User: The target is bacterial large ribosomal subunit protein uL24: MAGIRKNDQVVVIAGRDKGKIGRVLRVFPGEDRVVVEKVSMVKRHTKPSAKNRQGGIIDKESSIHISNVMLLDPKSSERTRIGSKMADGKKIRVARKSGQAIDAKK

The starting nanobody is: EVQLVESGGGLVQPGRSLTLSCAASGFTLNTYLMGWYRQAPGKQRELVAAINPVRTNYADSVKGRFTISRDNAKNSIYLQMNSLRPEDTALYYCAARDVVERATYWGQGTQVTVSS

Co-folded model of the target and the binder:
């Protein structure tokens, strides 16, 4: 079951980028894909723009299937499955083994 | 082969600063949870600071005094230690944790001694 959200800390567990750690930049929920910072880099042709006046070829993250990543515990940075618990009447995500809340505390 | 080489240890007076370095080879930094640990005589090895591409964590005893950092171009991590105290005296180890395979690689350590 996916539960990965933008800004989560994840590790790639399969494929050419196995072992890489990065922050989730974007989630495509209907496609079960995510974009992870500095993971699955591809070359893209760019046109001139205000930010890149010459254009050219740049490296850019492409998406990967969400099954290829696991969440890292926000405190220990160990890989973990995602569970849930009730806090203040709301269901929150937790690292399954540690019980550590994945979302930032107030 | 994963190799970690620490440097920068030495004898310093209380209140002074020291920077430790750890040069890594055999992997890129963004594939491991990197950290500094220390072990004083008669004590267990303890985490001082950890870093990966997303987060840093610190032991409570060093927060506000120590800063871990990384330099991907040099494949190195650093520990800036400010306001050193005699209690910081220890052998400091660089560590690389492969969180996928759940394995830890250690350097040989660099001694930091804080005394008058």
């Amino acid at each position: 079951m996916a539960g990965i959200r933008k800004n989560d800390q994840v590790v790639v567990i399969a494929g050419r980028d196995k072992g890489k750690i990065g922050r989730v930049l974007r989630v495509f929920p209907g496609e079960d894909r995510v974009v992870v910072e500095k993971v699955s880099m591809v070359k893209r042709h760019t046109k001139p723009s205000a930010k890149n006046r010459q254009g050219g070829i740049i490296d850019k993250e492409s998406s990967i299937h969400i099954s290829n990543v696991m969440l890292l515990d926000p405190k220990s940075s160990e890989r973990t499955r995602i569970g849930s618990k009730m806090a203040d009447g709301k269901k929150i995500r937790v690292a399954r083994k540690s019980g550590q809340a994945i979302d930032a505390k107030k | 082969e994963v190799q970690l080489v620490e440097s920068g240890g030495g004898l310093v007076q209380p209140g002074r600063s020291l920077t430790l370095s750890c040069a890594a080879s055999g992997f890129t930094l963004n594939t491991y949870l990197m950290g500094w640990y220390r072990q004083a005589p008669g004590k267990q090895r303890e985490l001082v600071a950890a870093i990966n591409p997303v987060r840093t964590n610190y032991a409570d005893s060093v927060k506000g005094r120590f800063t871990i950092s990384r330099d991907n171009a040099k494949n190195s991590i650093y520990l800036q230690m400010n306001s050193l105290r005699p209690e910081d005296t220890a052998l400091y180890y660089c560590a690389a944790r492969d969180v996928v395979e759940r394995a830890t690689y250690w350097g040989q350590g660099t001694q930091v001694t804080v005394s008058s």

How does it sit?

Model: All structures and binding effects here are computed, not measured. Numbering is sequential along each chain. CDR1 lies against target Gly19, Lys20, Ile21 and Ser77, while CDR2 covers Gln9, Ile21 to Arg23, and Pro74. CDR3 hydrogen-bonds to the backbone of target Arg79 and forms salt bridges from binder Arg97 to target Glu78 and from binder Glu101 to target Lys18.

User: Does mutating the binder's asparagine 52 to glutamine, valine 99 to glutamate and valine 100 to aspartate weaken the interaction?

Model: Yes, greatly, in the prediction, and no reliable pose emerges. Both valines rest on target Val11, and Val100 also on Ile13. Carboxylates probably suit that hydrophobic patch poorly, though Gln52 may share the blame.

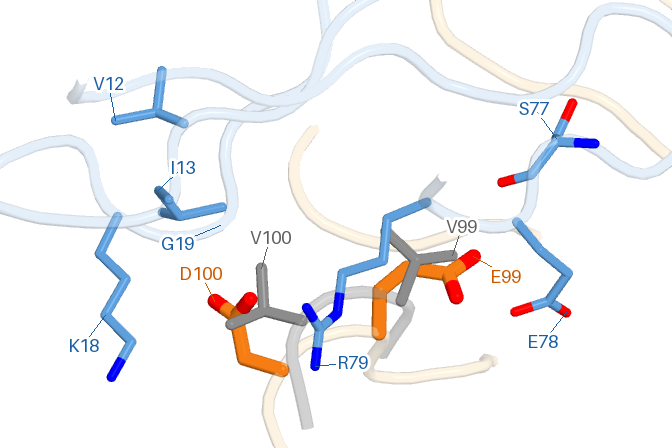
Valine 99 to glutamate and valine 100 to aspartate, overlaid on the earlier pose near target Ile13 and Arg79, with old side chains gray, new ones orange and target residues blue. Each close-up shows one of several predicted models, with close polar atoms joined by dashes; only those that persist from model to model count as bonds in the text.

User: Could threonine 31 to lysine, tyrosine 32 to isoleucine and leucine 33 to phenylalanine cost the binder some grip?

Model: Yes, the predicted grip loosens sharply, leaving the placement uncertain. Binder Thr31 touches target Gly19 and Lys20, and Leu33 touches target Ser77, while Tyr32 only grazes the surface. Repulsion from Lys20 or crowding at Ser77 could be responsible.

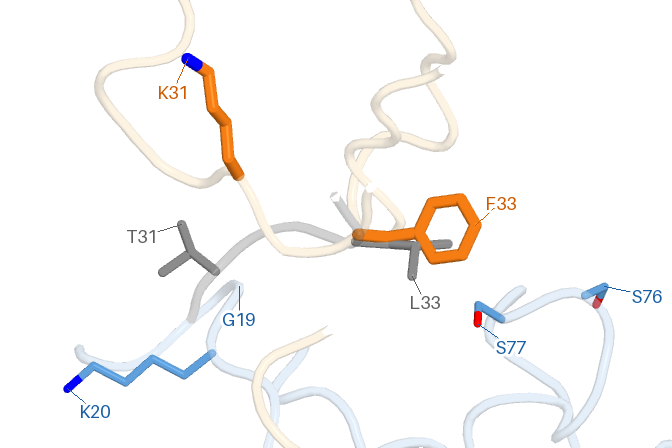
Threonine 31 to lysine and leucine 33 to phenylalanine, near target Lys20 and Ser77.

User: Does the asparagine 52 to leucine mutant hold on more tightly?

Model: Seemingly not; its modelled grip loosens. Leucine keeps contact with target Ile21 and reaches Leu72, but cannot make asparagine's hydrogen bond to Gln9. The added packing apparently falls short of compensating.

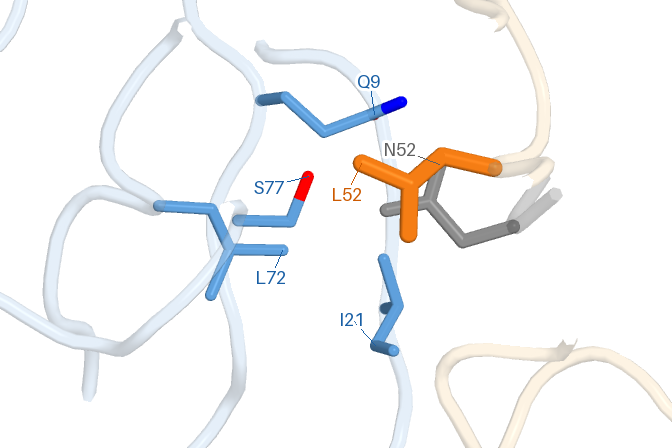
Asparagine 52 to leucine, among target Gln9, Ile21 and Leu72.

User: Tighter or looser after leucine 33 to serine, arginine 55 to serine and arginine 97 to lysine?

Model: Looser, by prediction. The serines hydrogen-bond to target Ser77 and Gln9, and the lysine keeps the Glu78 salt bridge. The larger side chains' packing against Ser77, Gln9 and Pro74 disappears, however, which may outweigh the new bonds.

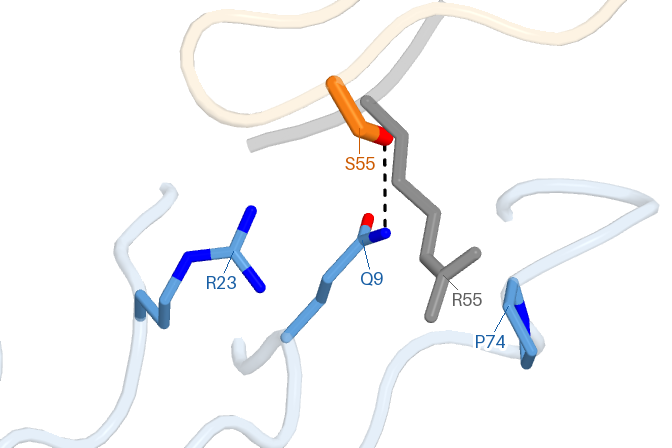
Arginine 55 to serine, beside target Gln9 and Pro74.

User: Is combining threonine 31 to phenylalanine, valine 54 to isoleucine and valine 99 to leucine harmful or helpful?

Model: Harmful to predicted binding. Binder Phe31 keeps threonine's neighbours, Ile54 adds target Ile21, and Leu99 packs more widely but loses the backbone hydrogen bond to target Arg79. No single culprit can be assigned.

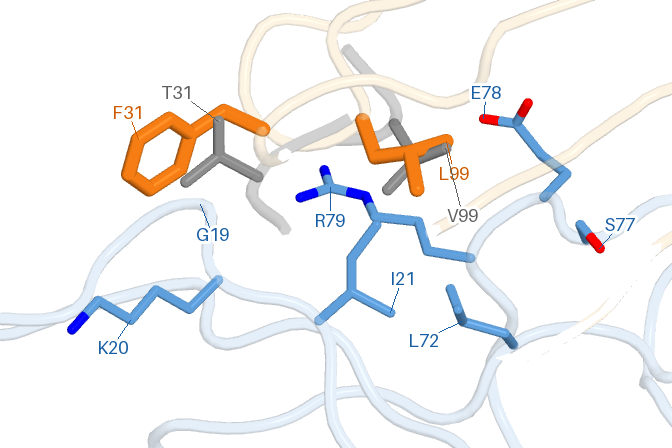
Valine 99 to leucine and threonine 31 to phenylalanine, with target Lys20, Leu72 and Arg79.

User: Do threonine 31 to asparagine, asparagine 52 to leucine and valine 54 to histidine weaken the interaction?

Model: No, the computed interaction tightens, and this mutant becomes the current lead. Where valine only packed, His54 hydrogen-bonds to target Glu37 and, through its backbone, to Gln9. Binder Leu52 touches target Gln9, Ile21 and Ser77, while Asn31 keeps threonine's contacts. Since Leu52 alone is unfavorable, the gain presumably needs one or both companions.

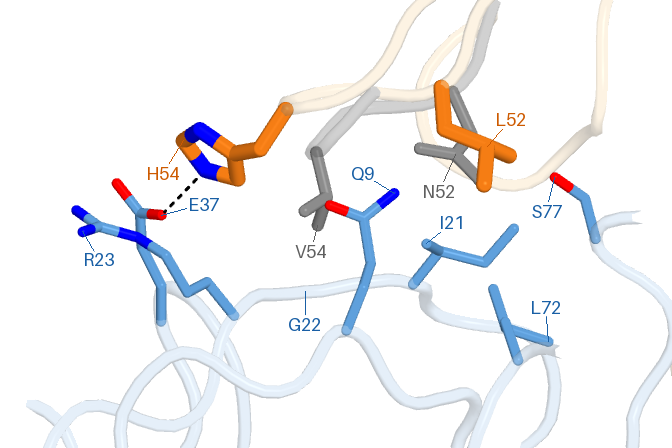
Valine 54 to histidine and asparagine 52 to leucine, with target Gln9, Ile21 and Glu37.

User: Could arginine 97 to lysine cost this new lead some grip?

Model: Yes, the predicted grip loosens drastically, with no dependable pose. Binder Arg97 both lies against target Glu78 and pairs with its charge. Lysine is positive too, so arginine's reach and broad guanidinium group probably matter.

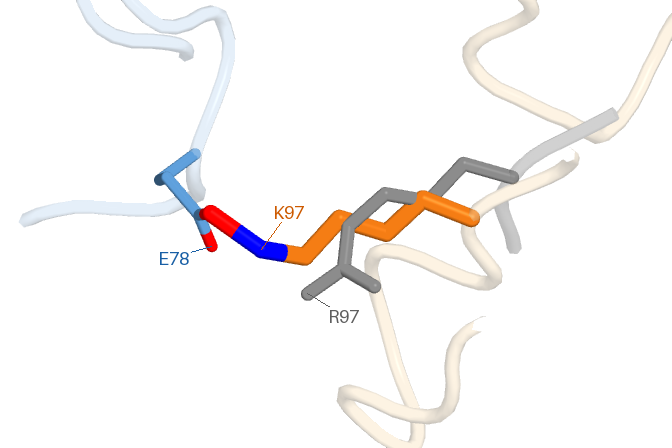
Arginine 97 to lysine, beside target Glu78.

User: With asparagine 31 to phenylalanine, histidine 54 to isoleucine and arginine 102 to lysine, does it hold more tightly?

Model: Seemingly not; the computed hold slackens. Ile54 cannot hydrogen-bond to target Glu37, and Lys102 loses arginine's bond and packing with target Arg79 while staying near its positive charge. Those losses may outweigh binder Phe31's new contacts with target Lys38 and Ile21.

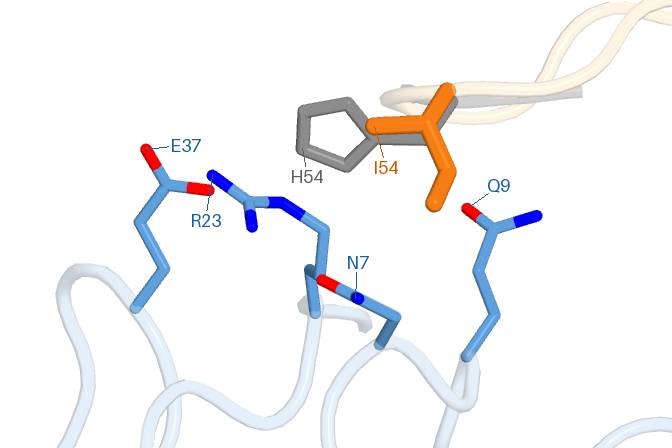
Histidine 54 to isoleucine, near target Gln9, Arg23 and Glu37.

User: Tighter or looser after asparagine 31 to aspartate, arginine 55 to glutamine and glutamate 101 to aspartate?

Model: Far looser, as modelled, and the mutant cannot be placed confidently. In the current lead, Arg55 hydrogen-bonds to target Leu72, Asp73 and Ser77, and Glu101 pairs with target Lys18. The shorter replacements may not reach.

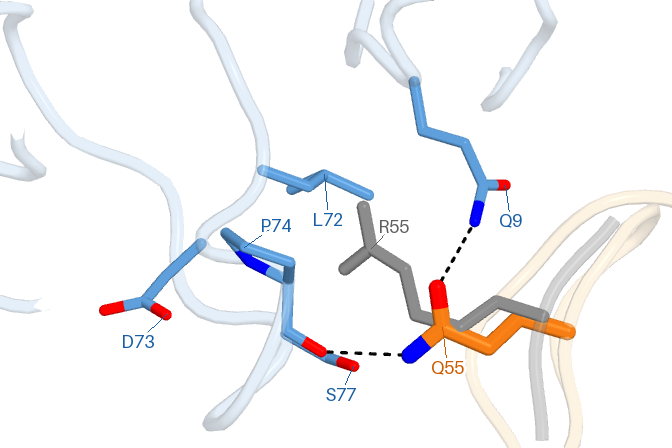
Arginine 55 to glutamine, with target Leu72, Asp73 and Ser77.

User: Are asparagine 31 to aspartate, tyrosine 32 to arginine and leucine 52 to methionine harmful or helpful together?

Model: Harmful, the prediction suggests. Arg32 gains a hydrogen bond to the backbone of target Gly19, but Asp31 leaves Gly19, Met52 trades target Gln9 for Leu72, and binder Arg97 loses its packing against Glu78. This mixed picture gives no clear cause.

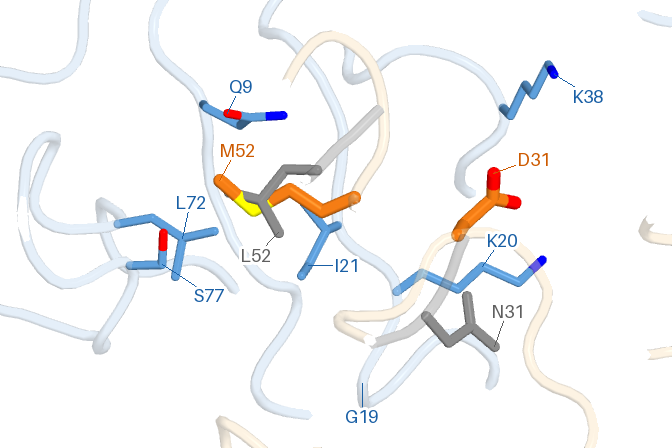
Leucine 52 to methionine and asparagine 31 to aspartate, near target Lys20, Ile21 and Leu72.

User: Do asparagine 31 to threonine, histidine 54 to leucine and arginine 102 to tyrosine weaken the interaction?

Model: Yes, severely, by prediction, and no settled pose remains. Leucine cannot replace histidine's hydrogen bond to target Glu37, and tyrosine may not reproduce arginine's bond to the backbone of target Arg79.

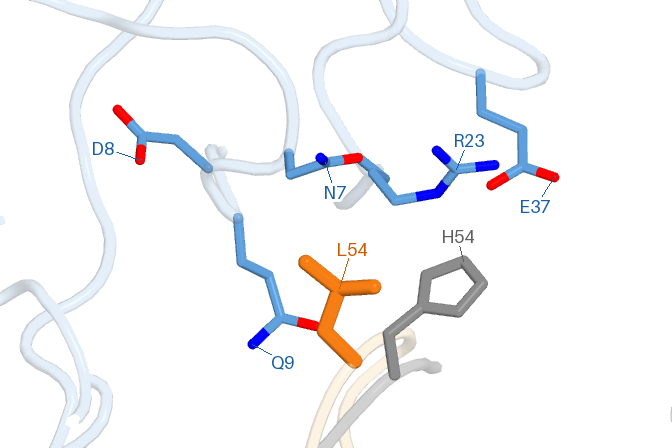
Histidine 54 to leucine, near target Gln9, Arg23 and Glu37.

User: Could valine 99 to glutamine cost the binder some grip?

Model: Yes, the predicted grip loosens. Glutamine keeps valine's contacts with target Val11 and Leu72 and adds hydrogen bonds to the target backbone at Ser77 and Arg79. However, binder Arg55 loses its bond to target Ser77, binder Val100 its bond to target Arg79, and binder Glu101 its salt bridge to target Lys18. Accommodating the amide seems to disturb the surrounding interface.

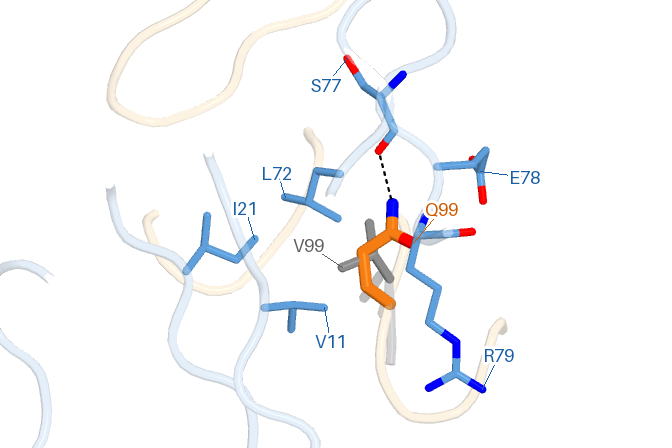
Valine 99 to glutamine, with target Val11, Ser77 and Arg79.

User: Does the valine 99 to leucine mutant hold on more tightly?

Model: Seemingly yes, as modelled, and it becomes the current lead. Leucine keeps the contact with target Leu72 and the backbone bond to Arg79, exchanging Val11 for Glu78. A longer nonpolar side chain appears to fit better here, although the same mutation was part of an unfavorable trio earlier.

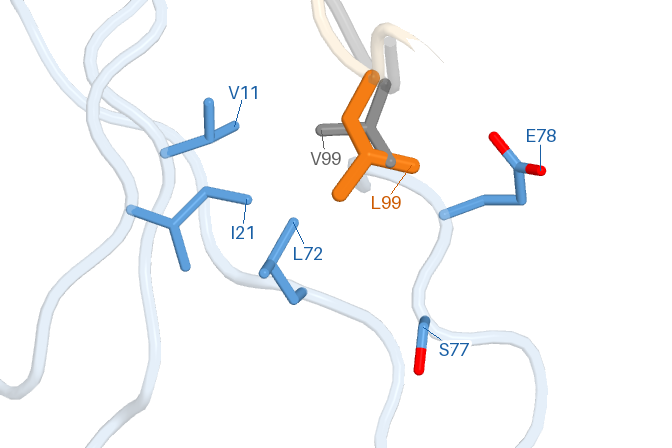
Valine 99 to leucine, among target Val11, Leu72 and Glu78.

User: Tighter or looser after leucine 33 to serine?

Model: Much looser in the prediction, without a trustworthy pose. Leucine's only steady partner is target Ser77, which hardly explains so large a loss. Its bulk may also support the binder's loops.

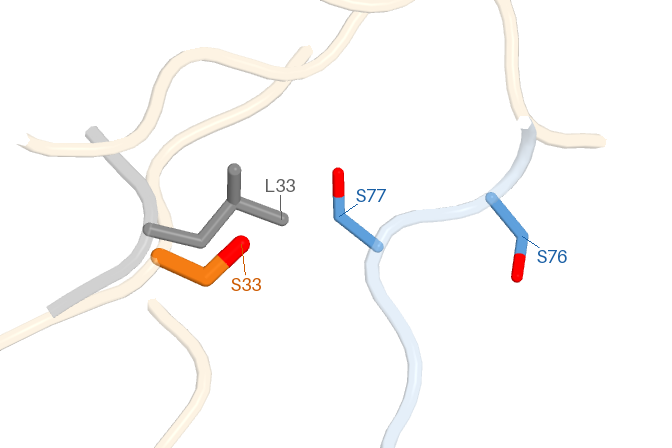
Leucine 33 to serine, beside target Ser76 and Ser77.

User: Is arginine 55 to lysine harmful or helpful?

Model: Harmful to computed binding. The hydrogen bond moves from the backbone of target Asp73 to that of Pro74, binder Leu52 leaves target Gln9, and binder Arg102 nears the like-charged target Lys97. The binder may sit less comfortably despite keeping its charge.

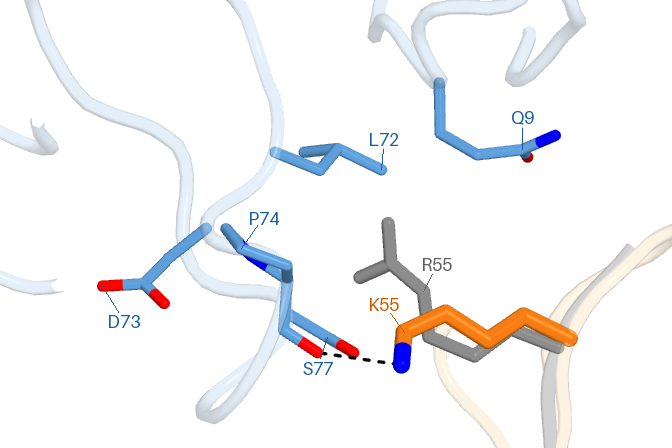
Arginine 55 to lysine, near target Asp73 and Pro74.

User: Does proline 53 to histidine weaken the interaction?

Model: Yes, the modelled interaction weakens. Histidine still touches target Ile21 and adds a hydrogen bond to Gln9, but binder His54 loses its bond to target Glu37. Proline's rigidity probably helps aim its neighbour.

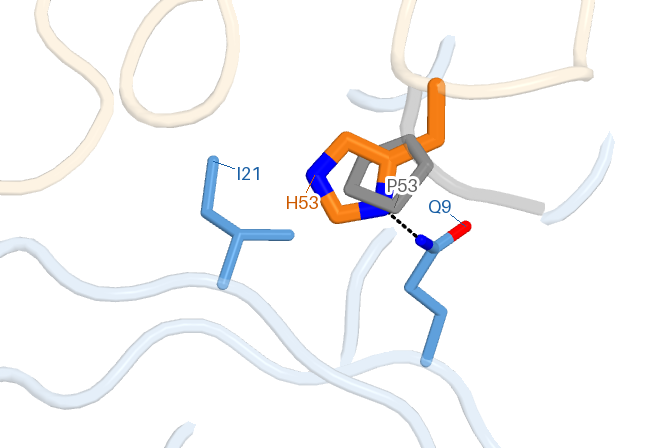
Proline 53 to histidine, with target Gln9 and Ile21.

User: Could histidine 54 to isoleucine alone cost some grip?

Model: Yes, the predicted grip loosens. Isoleucine rests against target Gln9 and Arg23 but offers Glu37 no hydrogen bond, which suggests that histidine's polar ring contributes more than bulk.

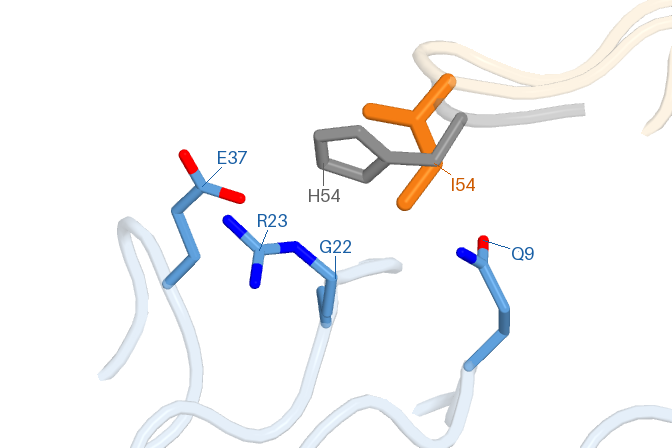
Histidine 54 to isoleucine, beside target Gln9, Arg23 and Glu37.

User: With leucine 52 to tyrosine, proline 53 to isoleucine and arginine 102 to phenylalanine, does it hold more tightly?

Model: Seemingly not; the computed hold is far weaker and the pose unresolved. The replaced residues meet target Gln9, Ile21 and Arg79, respectively. Added bulk may distort CDR2, and a phenyl ring cannot make arginine's hydrogen bond.

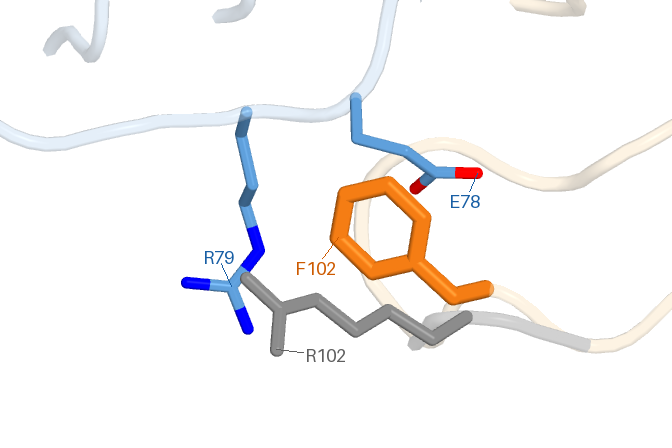
Arginine 102 to phenylalanine, overlaid on the earlier pose near target Glu78 and Arg79.

User: Tighter or looser after threonine 28 to aspartate, arginine 55 to serine and alanine 103 to leucine?

Model: Tighter, by prediction, making this the current lead. Ser55 gives up target Asp73 and Pro74 to hydrogen-bond with Gln9. Binder His54 regains its backbone bond to Gln9, and Leu52 reaches target Leu72. Positions 28 and 103 make no lasting target contact before or after, but may contribute indirectly, so serine cannot take sole credit.

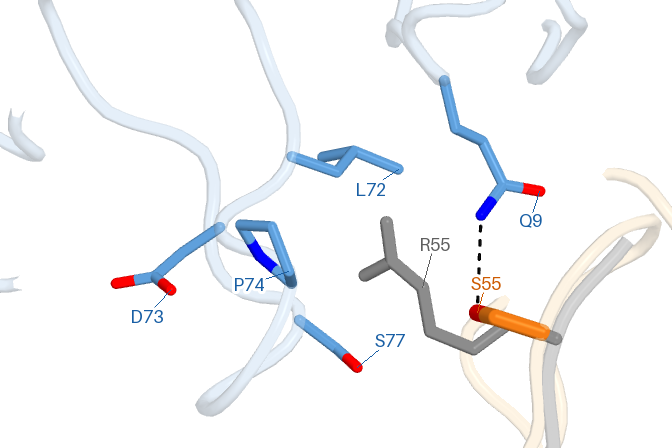
Arginine 55 to serine, with target Gln9, Asp73 and Pro74.

User: Which design is best overall?

Model: That mutant, predicted to bind far better than the start, with Asp28, Asn31, Leu52, His54, Ser55, Leu99 and Leu103: EVQLVESGGGLVQPGRSLTLSCAASGFDLNNYLMGWYRQAPGKQRELVAAILPHSTNYADSVKGRFTISRDNAKNSIYLQMNSLRPEDTALYYCAARDLVERLTYWGQGTQVTVSS

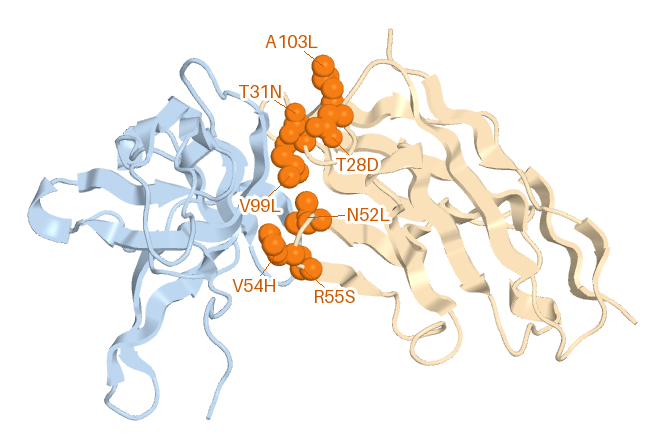
The final complex, with the target pale blue, the binder pale orange and the mutated side chains as orange spheres.

User: What does this target want from a binder?

Model: In CDR2, the predictions favor rigid Pro53 against target Ile21 and hydrogen-bonding His54 facing target Glu37. Binder Leu52 and Ser55 suit the area around target Gln9, but only in some combinations. In CDR3, the predictions favor Arg97 paired with target Glu78, nonpolar Leu99 against target Leu72, and hydrogen bonds to target Arg79. Binder Val100, Glu101 and Arg102 look worth keeping, though they change only in groups. In CDR1, leucine is preferred at 33.

The predictions disfavor lysine in place of arginine at binder 55 or 97, serine at 33, polar side chains at 99, and new hydrogen bonds that come at the expense of established ones.